Q: The target is a YlxR domain-containing protein from Cyanophyceae: MKTNYRRCLSCRRIAPKSEFLRIIRVHPSKTIQLDQGMGRSAYVCPCASCLKTAQHKNRLGRALKVKIPDDIYDQLWERVKNVS

The starting antibody Fv, numbered sequentially along each chain, is: VH: DVQLQESGPSLVKPSQTLSLTCSVTGDSVTSGKWSWIRKFPGNRLEYMGFVNSSGGTAYNPSLKSRISITRDTSKNQYYLDLNSVTTEDTATYYCANTIKGYWGQGTLVTVSA VL: DIVLTQSPATLSVTPGNSVSLSCRASQSIELQIHWYQQKSHESPRLLIKYGFRRASGIPSRFSGSGSGTDFTLSINSVETEDFGMYFCQQAYVNIDTFGGGTKLEIK

Predicted starting complex, target first:
Amino acid sequence: MKTNYRRCLSCRRIAPKSEFLRIIRVHPSKTIQLDQGMGRSAYVCPCASCLKTAQHKNRLGRALKVKIPDDIYDQLWERVKNVS
Amino acid sequence: DVQLQESGPSLVKPSQTLSLTCSVTGDSVTSGKWSWIRKFPGNRLEYMGFVNSSGGTAYNPSLKSRISITRDTSKNQYYLDLNSVTTEDTATYYCANTIKGYWGQGTLVTVSA
Amino acid sequence: DIVLTQSPATLSVTPGNSVSLSCRASQSIELQIHWYQQKSHESPRLLIKYGFRRASGIPSRFSGSGSGTDFTLSINSVETEDFGMYFCQQAYVNIDTFGGGTKLEIK
């Protein structure tokens, strides 16, 4: 697997990390944020089915070893809506 | 707690401009998308348009040439202007942030000669 | 334009029974659907976002299901406070649209 490739937490697709939503548990504060930061990270395809799986089955919480705030899911859902 | 309050005239004459203000407390108009939605007699809801966090707007194509949505970040308000109204524009007008679930109380605007 | 068709137009139910309200989209909107309750002389109240997520403070007897074009709002054990209008809304494109509503009334 190439150096800048990651795997979707939900569908397992492998692609360049820029194709994914990145969720970070920031070290050392353990706060959760999107896109930028240092800490444990998870990657999800920017699509509704993958996001639903990550949330509904708590894959994101398990991968980051923390309870994910509802506000983070609101932000993620805004990222996957079709905006024109 | 977040509150949205519509204000403006309750009666407007045909061909005039309908102007409404939404005052927001408890959240910033620069945070997210802030919309105008109206409810016609007979319970039909119509999404009119929004202003987003960067000041960008989008409008319902059926209203495109008549509608303008603006904001004043220093007053934490956003506005609706609807030009050239007719009696078919009689409705209850709501300001809203639908993703966050915030709605104003609604204001009935009647367009009548 | 994306058309949302809600059915039935009116649904009569005895409190304590369960109901399902339908919303069908004219094209796939994935999970970009929201459900609202509106009682007489009140503003719409957000119930479900993104097809399945209950909004804050919404009782667990409300749930949403479906994806693509066919969506359902379910209310288990309807309470007297649940009577009123229910609307679906698509947020798939920039300009949302609403369904025509379902009136939930006491039988």

A: All structures and binding changes here are computed predictions, not measurements.

Q: The first step combines VH I99S, VL F52I and VL N94G. VH I99 rests on target E78, VL F52 on target K52, Q55 and W77, and VL N94 grazes target V83. Would this be predicted to mature affinity?

A: No, predicted affinity erodes, and the start remains the running best. The variant has no reliable pose, so contacts cannot explain the loss.

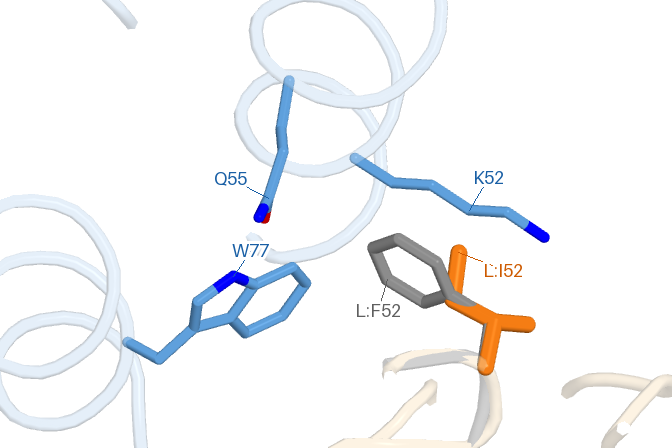
VL F52I, overlaid on the earlier pose, near target K52, Q55 and W77 (old side chain gray, new orange, target blue). The close-ups each come from a single predicted structure, whose polar contacts are dashed; some don't hold up in repeat predictions, and the text doesn't count them.

Q: Next come VL Y50L, F52L and N94L. In CDR-L2, VL Y50 lies against target W77 and hydrogen-bonds to target E78. Do these strengthen modelled binding?

A: No, modelled binding gets weaker, again without a trustworthy pose. Removing two aromatic rings beside target W77 is a plausible cause.

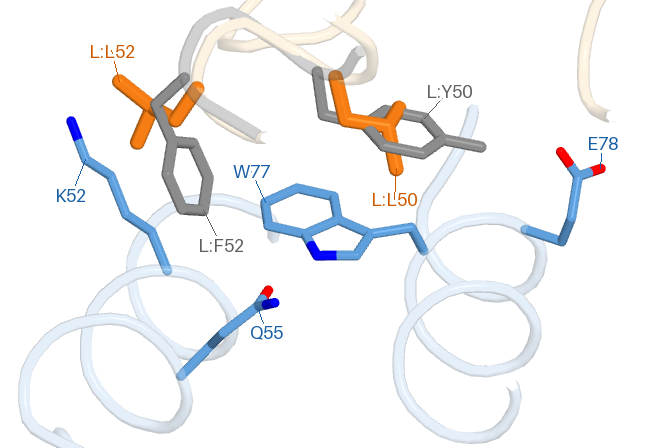
VL F52L and Y50L, overlaid on the earlier pose, near target K52, Q55, W77 and E78.

Q: VL A91, in CDR-L3, just brushes target K81. Does A91S reduce predicted affinity?

A: No, predicted affinity seems steady, and the substitution is not kept. Serine hydrogen-bonds to target K81 through its backbone, which needs no particular side chain.

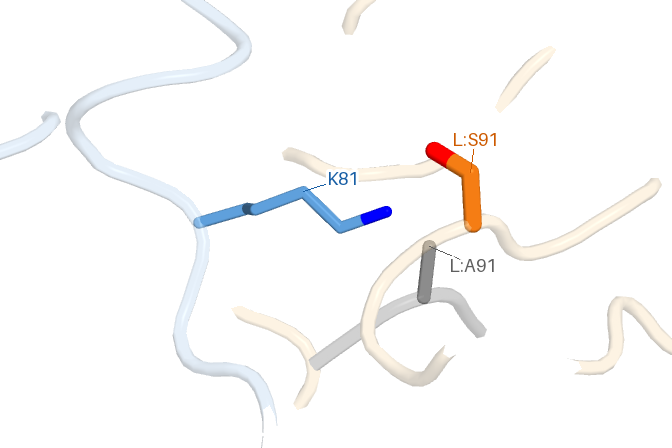
VL A91S beside target K81.

Q: VL A55, in CDR-L2, has no lasting target contact. Is A55M likely to hurt the interaction?

A: No, it is predicted to help greatly, and becomes the running best. Methionine makes no lasting contact either, so the effect is presumably indirect. VH K33 gains a salt bridge to target E78, VL Q32 a hydrogen bond to target W77's backbone, and VL Y50 one to target D74, while VL R53 loses its bridge to D74.

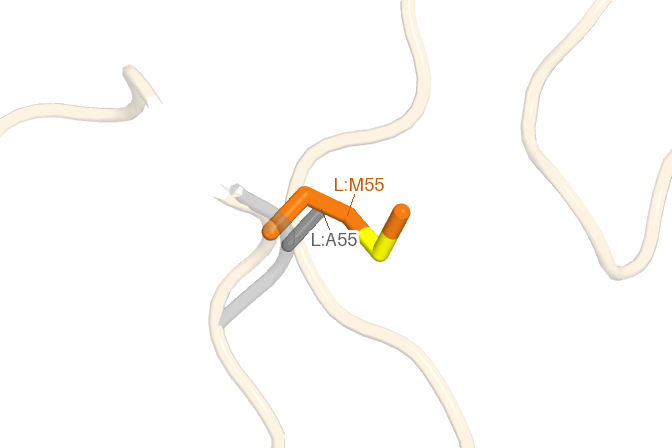
VL A55M, with the old binder overlaid on the new pose and no target residue close enough to draw.

Q: VL Q32, in CDR-L1, now has that bond to target W77's backbone. Would Q32Y count as affinity-maturing in the predictions?

A: Yes, it matures predicted affinity and joins the running best. Tyrosine hydrogen-bonds to the backbones of target W77 and K81 and packs against both residues. A ring with a polar tip seems to suit this spot, outweighing the loss of contacts such as VH K33's bridge to target E78 and VL Y50's bond to target D74.

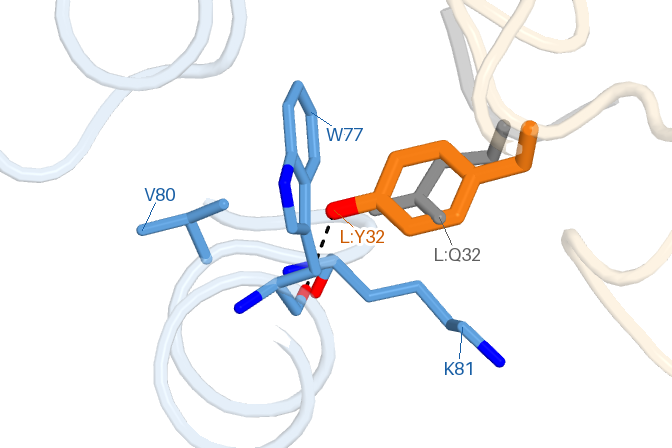
VL Q32Y with target W77, V80 and K81.

Q: That leaves VL Y50 leaning on target W77. Does Y50Q strengthen predicted binding?

A: No, predicted binding stays about the same, so tyrosine stays. Glutamine also packs there, and VL R53 settles against target Y73 and W77, suggesting that position 50 can do without a ring.

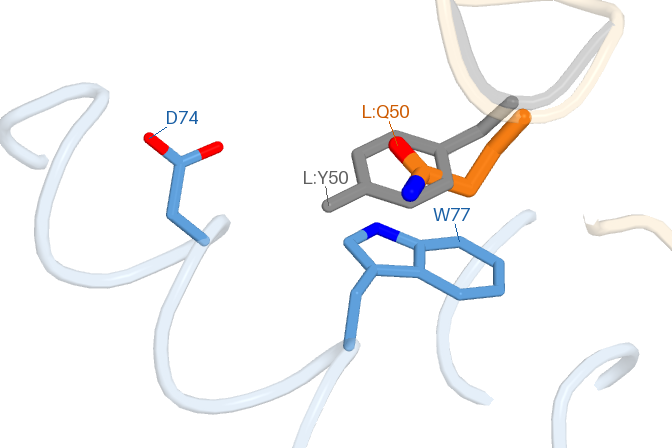
VL Y50Q with target D74 and W77.

Q: Take VL Y32Q, M55L and V93T together. VL Y32 grips target W77 and K81, VL M55 has no stable contact, and VL V93 skims target N82. Does predicted affinity fall?

A: Yes, it seems to decrease, and the set is dropped. Glutamine keeps the bond to target W77's backbone but loses the one to K81's, although threonine's backbone bonds to K81. Undoing the tyrosine probably contributes.

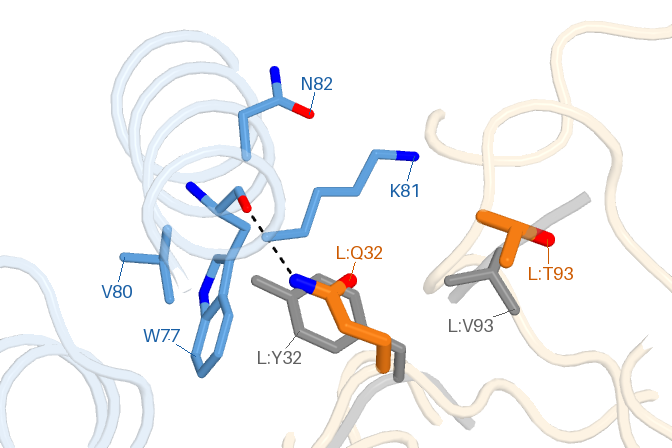
VL Y32Q and V93T with target W77, V80, K81 and N82.

Q: VL L31 nestles against target A48, K52 and W77, VL Y50 against W77, and VL Y92 against K81 and N82. Are VL L31Y, Y50G and Y92D likely to hurt?

A: Yes, they are predicted to hurt badly, so none is kept. The new tyrosine preserves leucine's contacts, but glycine leaves target W77 and aspartate scarcely reaches K81. Lost packing may be responsible.

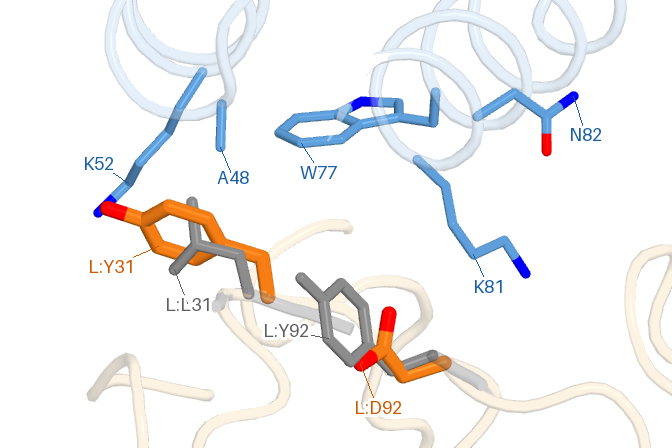
VL L31Y and Y92D with target A48, K52, W77, K81 and N82.

Q: Would VL L31G, Y32Q and V93T, at those same sites facing target A48, K52, W77, K81 and N82, be expected to mature affinity?

A: No, predicted affinity erodes, and the running best stands. Glycine loses leucine's contacts, glutamine merely packs on target W77, and VL F52 slips off W77. Polar gains, including threonine's backbone bond to target K81, apparently cannot compensate.

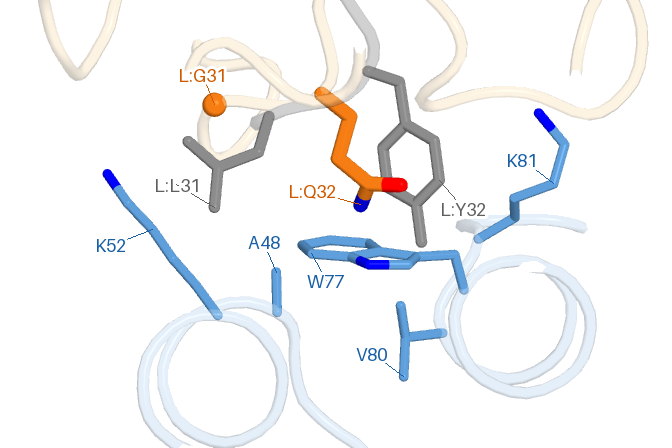
VL Y32Q and L31G with target A48, K52, W77, V80 and K81.

Q: VH I99, in CDR-H3, now rests on target D74, while VL L31 and Y32 flank target W77. Do VH I99F, VL L31F and VL Y32F strengthen modelled binding?

A: No, modelled binding gets much weaker, and they are discarded. All three keep their packing, but position 32 loses its hydrogen bonds, and VL R53 its salt bridge to target D70. The missing hydroxyl is a suspect, though it is not tested alone.

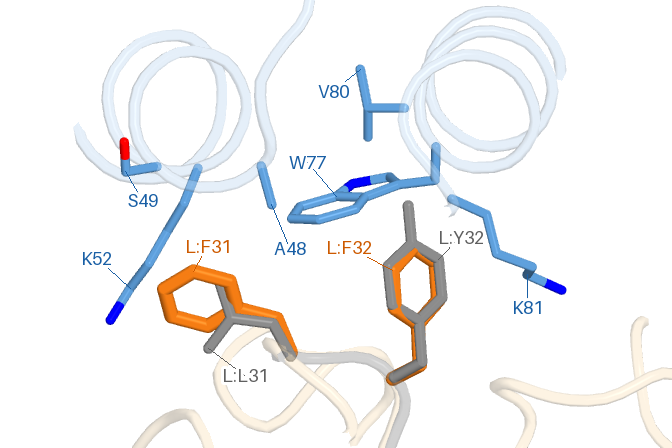
VL L31F and Y32F with target A48, K52, W77, V80 and K81.

Q: VH K33, in CDR-H1, sits near the like charge of target K81. Does VH K33T, with VL L31T and Y32R replacing the pair around target W77, reduce predicted affinity?

A: Yes, it seems to decrease sharply, so nothing carries forward. The pose shifts: VH T33 bonds to target E78, but VL T31 loses contact, VL R32 only packs on target W77, and VL Y50 and F52 shed packing. Relieving the repulsion probably cannot offset that disruption.

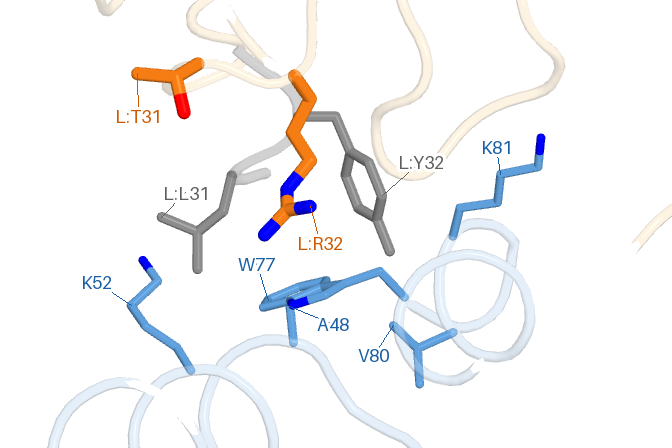
VL Y32R and L31T with target A48, K52, W77, V80 and K81.

Q: Is VL L31F alone, where leucine meets target A48, K52 and W77, likely to hurt?

A: No, the predicted interaction stays about the same, and leucine remains. Phenylalanine covers the same residues, so the large drop with the phenylalanine trio probably involves its other substitutions.

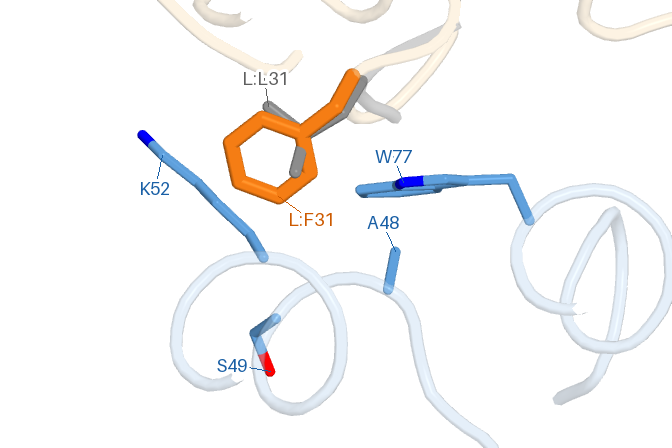
VL L31F with target A48, S49, K52 and W77.

Q: Would VH I99L, against target D74, be predicted to mature affinity?

A: No, predicted affinity stays flat, so isoleucine stays. Leucine, of matching size and similar chemistry, makes the same contact.

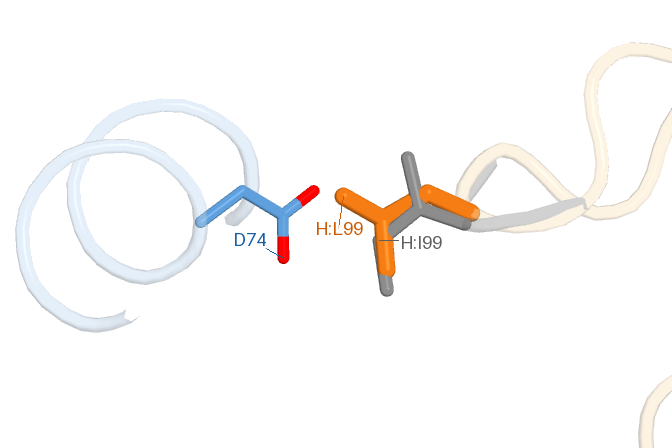
VH I99L beside target D74.

Q: VL Y32, Y50 and Y92 together cover target W77, K81 and N82. Do Y32D, Y50I and Y92S strengthen predicted binding?

A: No, predicted binding gets far weaker, and the tyrosines stay. No dependable pose emerges, so blaming the lost rings is only an inference.

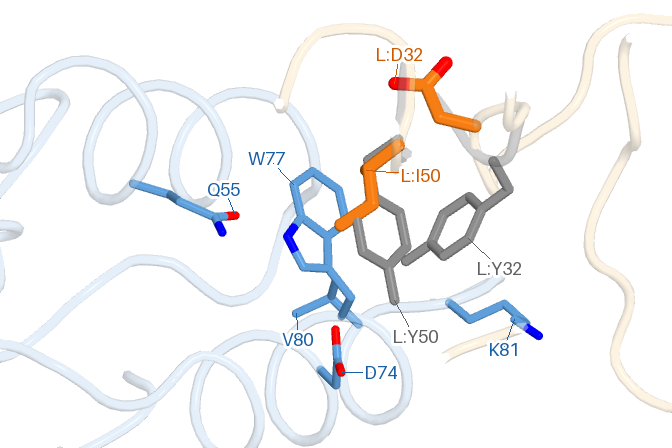
VL Y32D and Y50I, overlaid on the earlier pose, near target Q55, D74, W77, V80 and K81.

Q: Does VL L31K, in leucine's niche by target A48, K52 and W77, reduce predicted affinity?

A: Yes, it seems to decrease steeply, and lysine is rejected. It still packs on target K52 and W77, but loses A48 and brings its positive charge close to K52's. Repulsion is the likely cost.

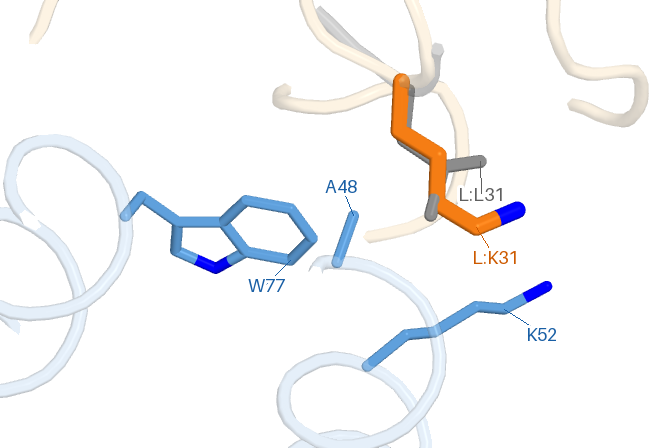
VL L31K with target A48, K52 and W77.

Q: Is VL L31W, in that same niche, likely to hurt?

A: No, the predicted interaction probably stays the same, and leucine is retained. Tryptophan keeps leucine's contacts and adds target S49. The site seems to accept extra uncharged bulk without rewarding it.

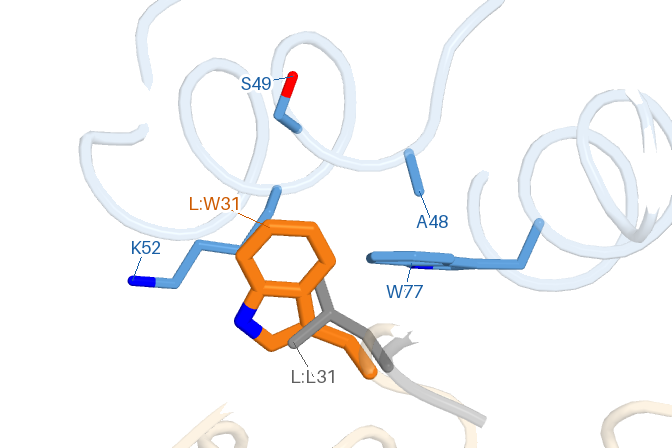
VL L31W with target A48, S49, K52 and W77.

Q: VL R53 forms a salt bridge with target D70, VL A91's backbone now bonds to target K81, and VL D96 has no persistent contact. Would R53K, A91S and D96S be predicted to mature affinity?

A: Yes, they mature predicted affinity and become the running best. Lysine only grazes target Q55 and D70, VL S91 keeps the backbone bond, and VL S96 stays out of contact. VH K33 regains its bridge to target E78, while VL Y92 stops packing on K81. These contacts do not clearly explain the gain, and no single substitution can be credited.

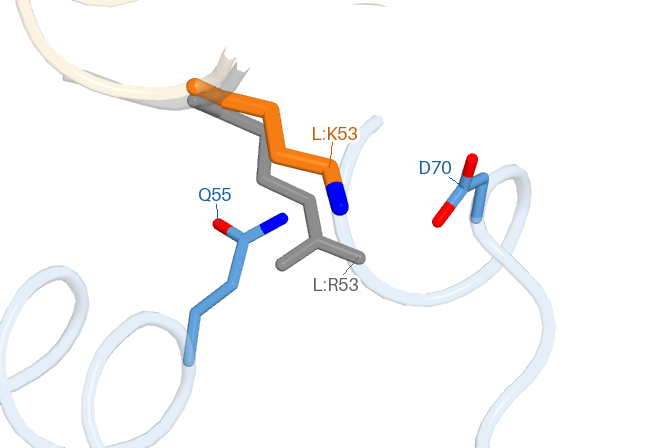
VL R53K with target Q55 and D70.

Q: Which design comes out best overall?

A: The one carrying VL Q32Y, R53K, A55M, A91S and D96S, with a confidently modelled interface and far better predicted binding than the start: VH: DVQLQESGPSLVKPSQTLSLTCSVTGDSVTSGKWSWIRKFPGNRLEYMGFVNSSGGTAYNPSLKSRISITRDTSKNQYYLDLNSVTTEDTATYYCANTIKGYWGQGTLVTVSA VL: DIVLTQSPATLSVTPGNSVSLSCRASQSIELYIHWYQQKSHESPRLLIKYGFKRMSGIPSRFSGSGSGTDFTLSINSVETEDFGMYFCQQSYVNISTFGGGTKLEIK

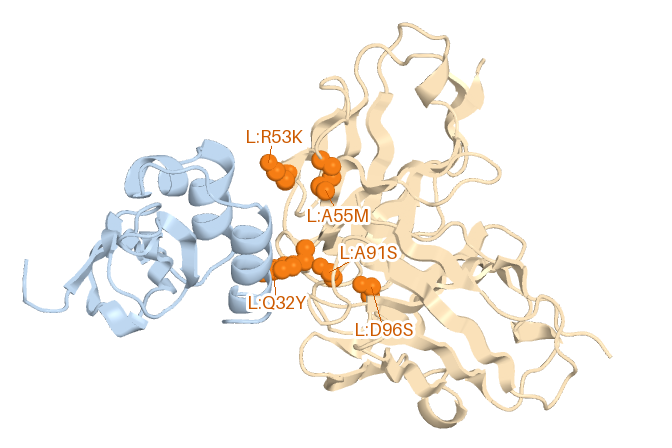
The final complex, with the target pale blue, the binder pale orange and side chains that differ from the start as orange spheres.

Q: What does this target want from a binder?

A: The predictions favor surrounding target W77, on a helix, with VL 31, 32, 50 and 52. At VL 32 they favor tyrosine, which both packs and hydrogen-bonds to the backbones of target W77 and K81. VL 31 suits a sizeable hydrophobic residue: leucine, phenylalanine or tryptophan. VL 50 accepts tyrosine or glutamine, and VL F52 spans target K52, Q55, H56 and W77, though it is never changed alone.

Around that core, VL K49 and VH K33 pair with target D74 and E78, isoleucine or leucine at VH 99 rests on D74, and VL 91's backbone bonds to K81. Methionine at VL 55 is favored despite lacking a steady contact.

The predictions argue against lysine at VL 31, beside target K52. Less certainly, since the evidence comes from combined substitutions, they disfavor shrinking VL 31, replacing VL Y32 or stripping several interface rings at once.